# Fitting a minibinder to a Pseudomonadota endonuclease domain-containing protein

How does a binder grip a surface that mixes small alanines, bulky nonpolar side chains and exposed backbone? This site on an endonuclease domain-containing protein from Pseudomonadota spans a helix, a loop and a strand. Covering nonpolar surface can help, but polar groups cut off from water need new partners.

Target: MNLRERAKTLRKHQTEAEQRLWYFLRAHRFMNLKFKRQEPIGSYIVDFVCHTHQLIIEADGGQHAENMAYDQTRDAWLAAQGFTMMRFWNNEILQQTDAVLEKIRLAVEGFALSSAAALSPAPLPKGEGEQQQV

Starting binder: QEVSYFEFNLSLAKIVRVARRAMLRGGLGGGANREIKRLYKRAVKKMSPKQRKEFKERIKLIMKIKEEQARARQ

Folding the sequences together gives this model.
Amino acid sequence: MNLRERAKTLRKHQTEAEQRLWYFLRAHRFMNLKFKRQEPIGSYIVDFVCHTHQLIIEADGGQHAENMAYDQTRDAWLAAQGFTMMRFWNNEILQQTDAVLEKIRLAVEGFALSSAAALSPAPLPKGEGEQQQV
Amino acid sequence: QEVSYFEFNLSLAKIVRVARRAMLRGGLGGGANREIKRLYKRAVKKMSPKQRKEFKERIKLIMKIKEEQARARQ
Repeated sequence: MNLRERAKTLRKHQTEAEQRLWYFLRAHRFMNLKFKRQEPIGSYIVDFVCHTHQLIIEADGGQHAENMAYDQTRDAWLAAQGFTMMRFWNNEILQQTDAVLEKIRLAVEGFALSSAAALSPAPLPKGEGEQQQV
Repeated sequence: QEVSYFEFNLSLAKIVRVARRAMLRGGLGGGANREIKRLYKRAVKKMSPKQRKEFKERIKLIMKIKEEQARARQ
């Protein structure tokens, strides 16, 4: 089974936590950002990705944590491509959904602020073309 | 004491973004190196010894992959 077929299968059988998070991320609902789910990147499939900010979000209920060496290699490879990894426990997503969304928002805004600090003391626009696309 | 997955990965991302941006500007200068060291020191203060080891190894692996990709470019 090739990577794209595996991704389609994973989309059909998402966990409850993944479904909960996707409800808020889909259709530009979150900060007007485009998220994709179960997306192939290189040889890996990620739970959710926003290419604009190179932000990957994953729900962790044990399906990825059981192989620590594989996860470390995968995460390092994705980070080397410029992606930022965020992981949340399934129970966090289900029981504290608003807090999870707030942490994602802070990460997106924090990246914009870090970029401004690296260039100068003066603030830069917070990724307006990337975050506010229609 | 230790940090959450969120704090661990966010700290890592901040360091990688500074390094990546500096490389786009022609390489790691003294300012970028100082900022990376500052971010690293701040991040590891809250980490357990096990997390500090993992954090250091993760940064090393990421930089190794980036170096290999740079050499492979045509």

Every structure and binding outcome here comes from computation, not experiment. Swaps always refer to the binder. Each variant is built from, and compared with, the working design, the best one so far.

## L10->V, R20->H, R21->Q, Q69->K

L10 rests on target A107 and F111, and R20 on target G82. R21 and Q69 hydrogen-bond to target S115 and Q81, respectively. What do these swaps do?

Result: The variant is predicted to bind more weakly and is dropped. It has no reliable pose, so the cause stays unclear.

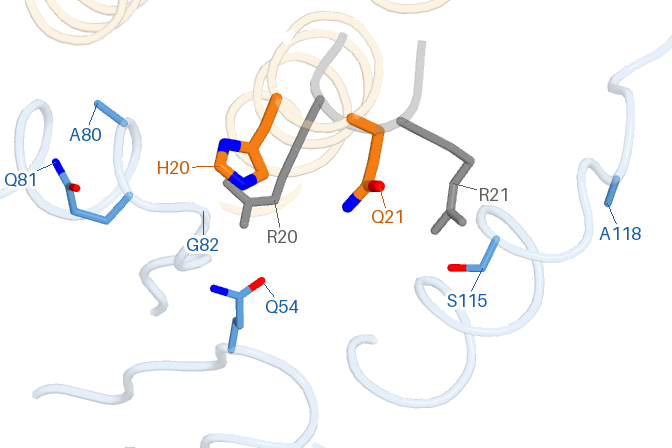
R20->H and R21->Q near target G82 and S115, with old side chains gray, new ones orange and target residues blue. The close-ups each come from a single predicted structure, whose polar contacts are dashed; only those that persist from model to model count as bonds in the text.

## N9->M

N9 lies against target M85. How does a nonpolar side chain compare?

Result: This variant is predicted to bind more tightly and becomes the working design. M9 also touches target M85, and its greater length may suit that flexible neighbor.

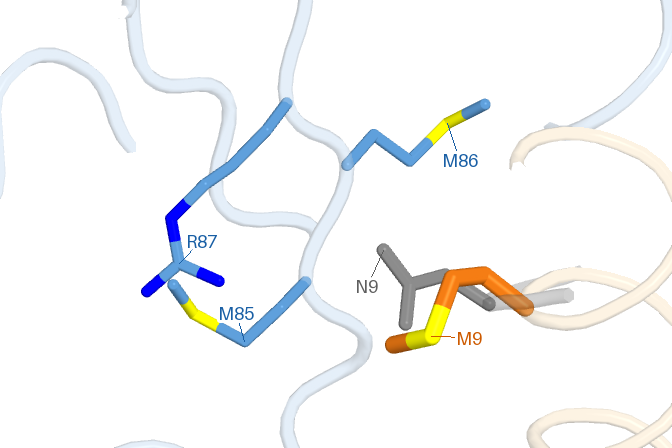
N9->M beside target M85, M86 and R87.

## R21->K, R58->W, I65->V, Q69->H

R21 now lacks a steady partner, and R58 grazes target Q72 and D75. I65 covers target A76, W77 and A80, while Q69 bonds to target Q81. How does this combination fare?

Result: It is predicted to bind far more weakly and is discarded. No dependable pose emerges, though shortening I65 could plausibly loosen packing on the target helix.

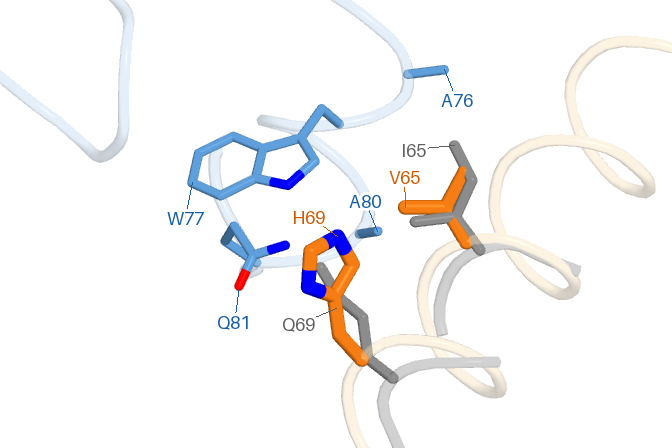
I65->V and Q69->H near target A76, W77, A80 and Q81.

## Y5->F, A13->Q, I62->V, K66->L

Y5 touches target R87 and bonds to its backbone, and A13 meets target T84. I62 covers target A76, A79 and A80, and K66 touches target A80. What follows when both binder helices change?

Result: The variant is predicted to bind far more tightly, and all four swaps enter the working design. The pose shifts. F5 lies on target M85 and R87, Q13 hydrogen-bonds to the backbone of target A79 and F83, and V62 and L66 both meet target A80.

Binder F6 trades target K103 for T84, A107 and F111, while binder R17 loses its hydrogen bonds. Backbone pairing and nonpolar packing probably contribute, but no swap can take sole credit.

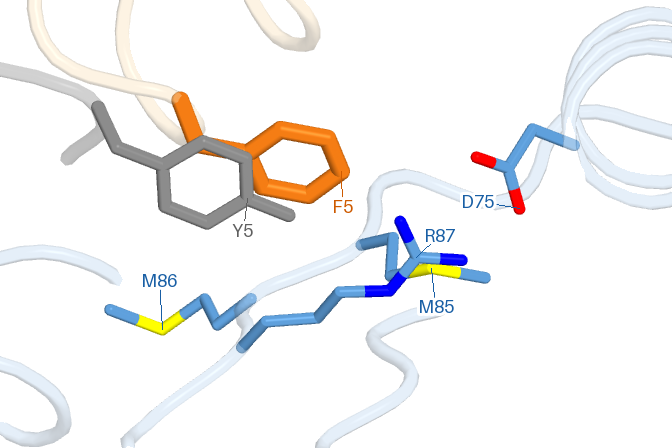
Y5->F beside target M85, M86 and R87.

## F6->Y, Q13->S, V62->I, L66->D

F6 sits among target T84, M86, A107 and F111, and Q13 bonds to target backbone. V62 and L66 share target A80. How do these replacements affect binding?

Result: Predicted binding is far weaker, with no trustworthy pose, so the working design stands. Serine may lack reach, and a hydroxyl or carboxylate may suit the nonpolar patches poorly.

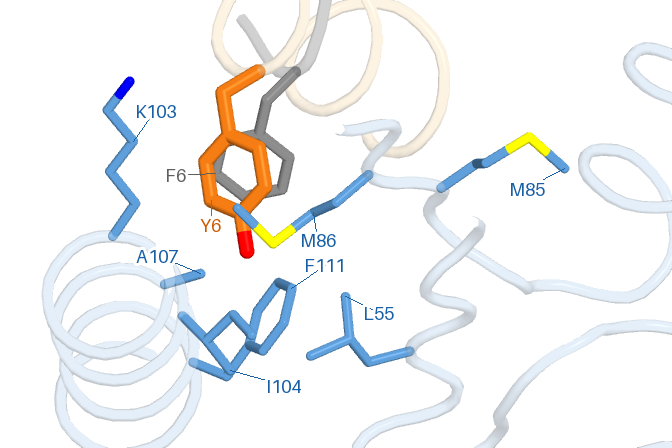
F6->Y, overlaid on the earlier pose, near target M86, A107 and F111.

## F5->W, M9->Q, L10->H, V16->N

F5 covers target M85 and R87, and V16 meets target A80. M9 and L10 only brush the target, around T84. What changes with this set?

Result: The variant is predicted to bind far more weakly and is rejected. In a shifted pose, W5 keeps only target R87, Q9 and N16 make glancing contact, and H10 makes no steady contact. Binder F6 leaves target T84, A107 and F111, which may explain the loss.

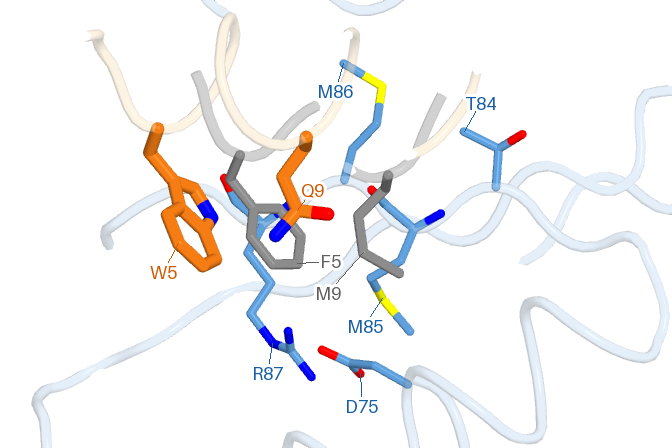
F5->W and M9->Q along target T84 to R87.

## L10->I, R20->E, L61->F, L66->H

L10 grazes target T84 and F111, R20 bonds to the backbone of target A80, and L61 and L66 touch target A76 and A80, respectively. What is the combined effect?

Result: Far weaker binding is predicted, without a reliable pose, and nothing is kept. One possible cause is that glutamate cannot donate a hydrogen bond to a backbone carbonyl as arginine can.

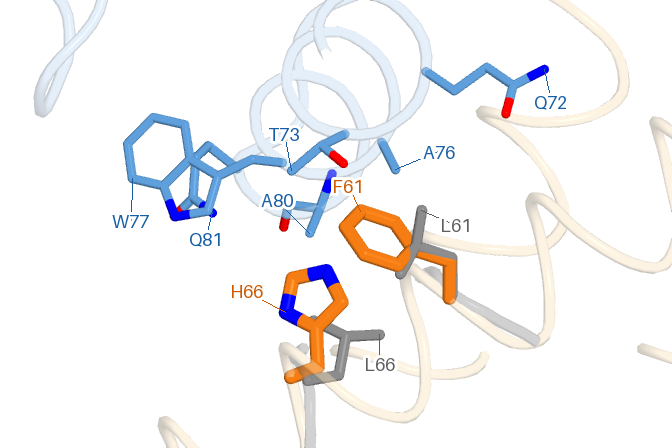
L61->F and L66->H, overlaid on the earlier pose, near target A76 and A80.

## L10->Y, V16->M, R20->Y, L61->N

L10 skims target F111, V16 and R20 meet target A80, and L61 rests on target A76. How does the site respond?

Result: This variant is also predicted to bind far more weakly and is set aside. Its placement is uncertain, so crowding by the larger side chains is only a guess.

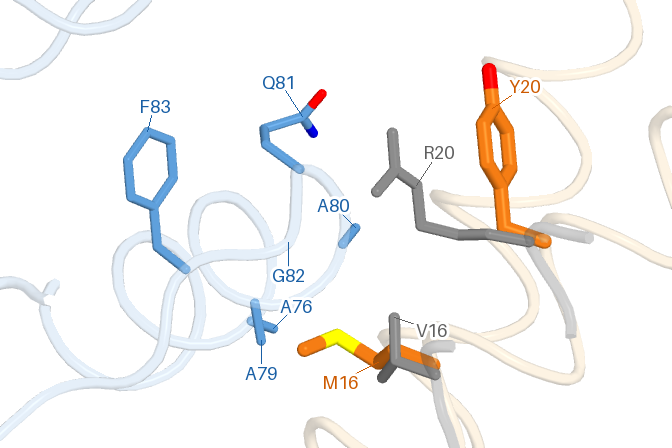
R20->Y and V16->M, overlaid on the earlier pose, near target A79 to G82.

## L10->M

L10 makes only light contact with target T84 and F111. What does methionine do alone?

Result: The variant is predicted to bind far more weakly, so leucine stays. M10 settles on target F111, while binder R58 loses target A76. These contacts hardly explain so large a drop.

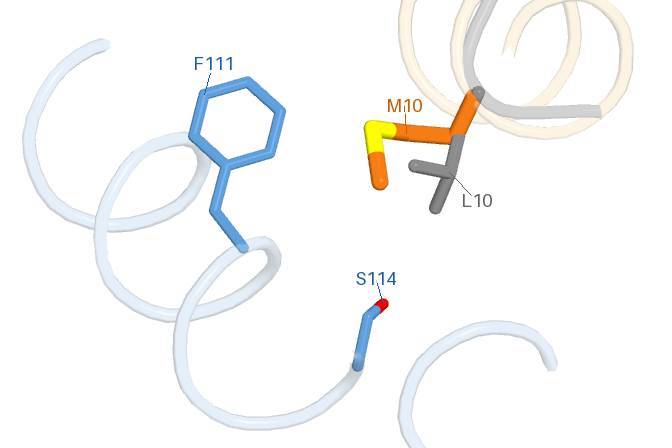
L10->M near target F111 and S114, with the old binder overlaid on the new pose.

## M9->Q, R52->Q, M63->L, Q69->E

M9 brushes target D75, T84 and M85, and Q69 bonds to target Q81. R52 and M63 have no steady target partners. How does this group fare?

Result: It is predicted to bind more tightly and becomes the working design. Q9 grazes target T84 and M85, E69 keeps the bond, and Q52 and L63 remain off the interface. A carboxylate may accept that bond more strongly, but the contacts do not single out a cause.

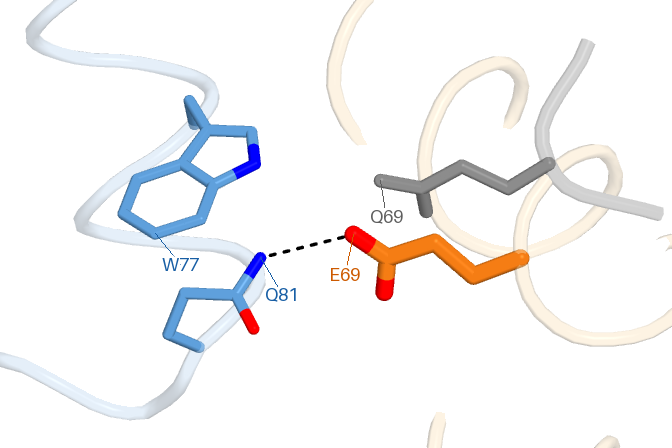
Q69->E beside target W77 and Q81.

## L66->F

L66 lies on target A80. What difference does a ring make?

Result: The variant is predicted to bind about as tightly, and leucine is retained. F66 covers the same alanine, while small contacts come and go elsewhere. Either nonpolar shape seems adequate.

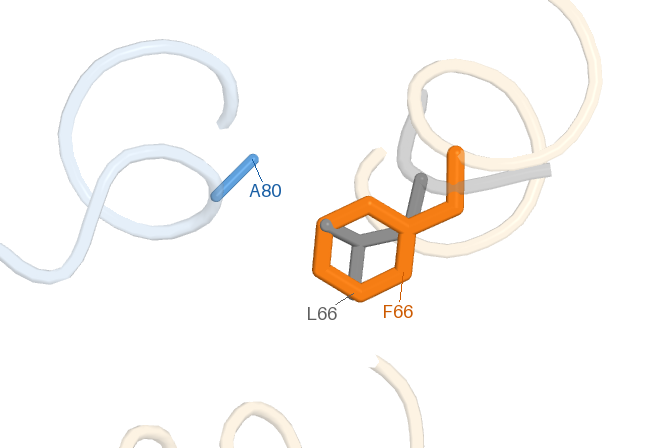
L66->F beside target A80.

## G29->S

G29 sits in a binder loop without steady target contact. Does serine matter here?

Result: Predicted binding is essentially unchanged, so glycine stays. S29 likewise finds no lasting partner.

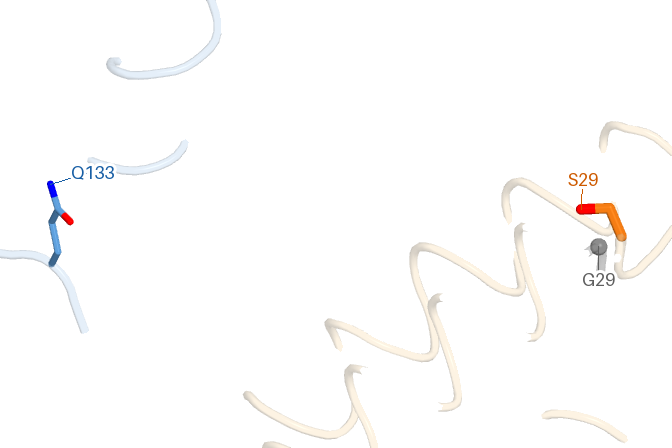
G29->S with target Q133.

## L10->Y, L12->M, R58->M, I65->N

L10 skims target F111, L12 meets target A79, R58 touches target A76, and I65 spans target A76, W77 and A80. What do these swaps bring?

Result: The variant is predicted to bind far more weakly and is dropped. Y10 bonds to target S114, M12 keeps target A79, and M58 adds target Q72 and D75. N65 retains only target W77, so uncovering the alanines, or replacing L10, may outweigh the added contacts.

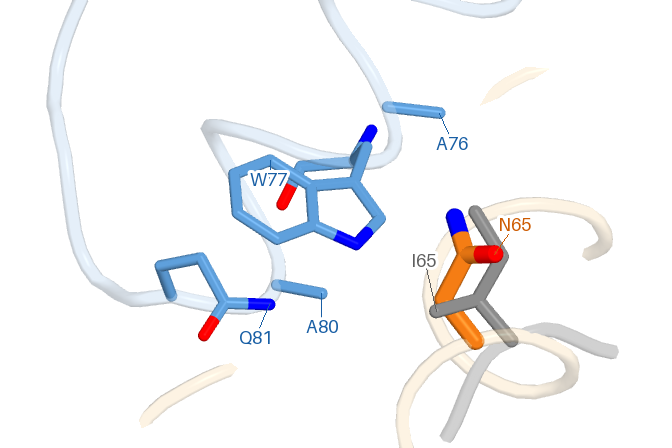
I65->N beside target A76, W77 and A80.

## F6->M, R58->N, V62->L, L66->T

F6 contacts target T84, M86, A107 and F111, while R58, V62 and L66 line target A76 and A80. What happens when all four change?

Result: The prediction is far weaker binding with no dependable pose, and the working design stands. Losing the F6 ring is a plausible but unproven cause.

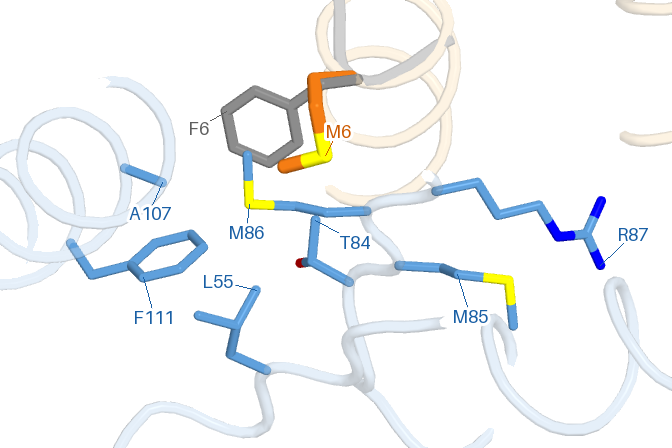
F6->M, overlaid on the earlier pose, near target T84, M86, A107 and F111.

## Q13->N

Q13 bonds to the backbone of target A79 and F83 and lies against target G82 and T84. How does a shorter amide compare?

Result: It is predicted to bind more weakly, so glutamine stays. N13 bonds instead to target T84 and the backbone of target G82. Glutamine's extra carbon probably lets it reach a better pair of partners.

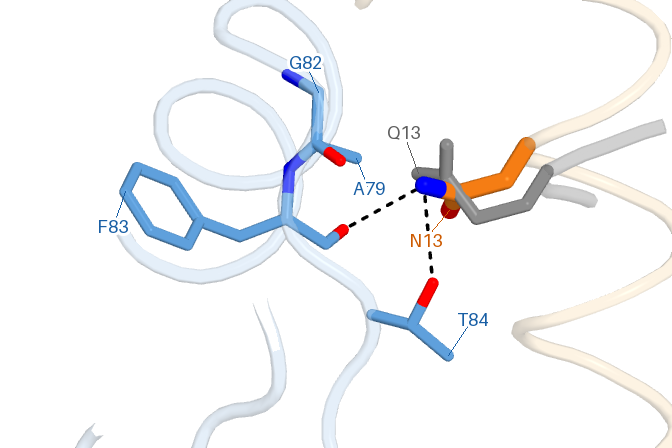
Q13->N near target A79, G82, F83 and T84.

## F5->V, L12->D, G30->D, R58->Q

F5 covers target M85, M86 and R87. L12 and R58 touch target A79 and A76, respectively, and G30 has no steady partner. Where do these swaps lead?

Result: The variant is predicted to bind far more weakly and is discarded. The pose shifts: V5 only grazes target R87, neither aspartate makes steady contact, and Q58 keeps target A76. Binder F6 loses target T84, A107 and F111, suggesting that its seating depends on nearby packing.

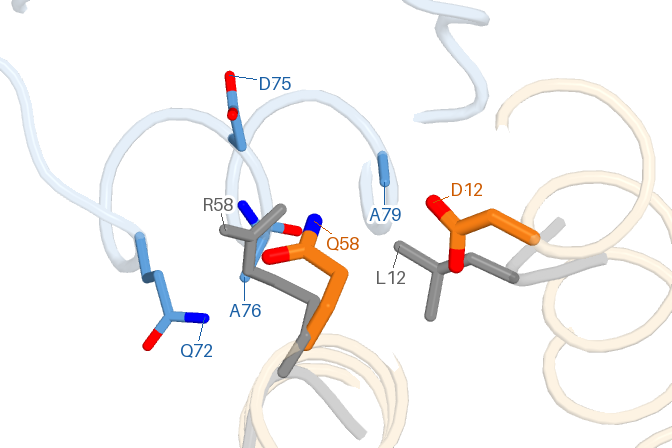
R58->Q and L12->D near target A76 and A79.

## R25->Y

R25, on the binder's first helix, has no steady target contact. What does tyrosine change?

Result: Binding is predicted to stay about level, and arginine is retained. Y25 forms no lasting contact either.

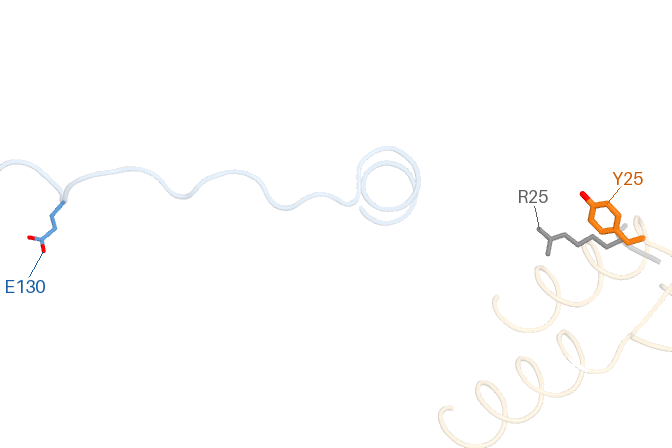
R25->Y with target E130.

## What this target wants from a binder

The best design carries Y5->F, N9->Q, A13->Q, R52->Q, I62->V, M63->L, K66->L and Q69->E. It has a confidently modelled interface and is predicted to bind far more tightly than the start.

Final binder: QEVSFFEFQLSLQKIVRVARRAMLRGGLGGGANREIKRLYKRAVKKMSPKQQKEFKERIKLVLKILEEEARARQ

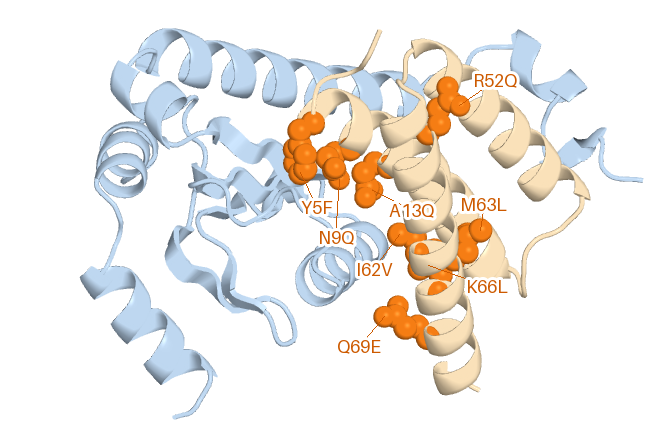
The final complex, with the target pale blue, the binder pale orange and the side chains that differ from the start as orange spheres.

The predictions favor phenylalanine at binder positions 5 and 6, the first along target M85 to R87 and the second against target T84, M86, A107 and F111. They favor nonpolar cover for the target helix's alanines from binder L12, V16, L61, V62, I65 and L66, with phenylalanine also tolerated at 66. Most of these preferences are inferred from grouped swaps.

Polar side chains fit where they have partners: binder Q13 and R20 at target backbone, and binder E69 at target Q81. Single swaps argue against shortening Q13 or putting methionine in place of L10. Grouped swaps caution against polar residues over the alanines and against changes that unseat F6.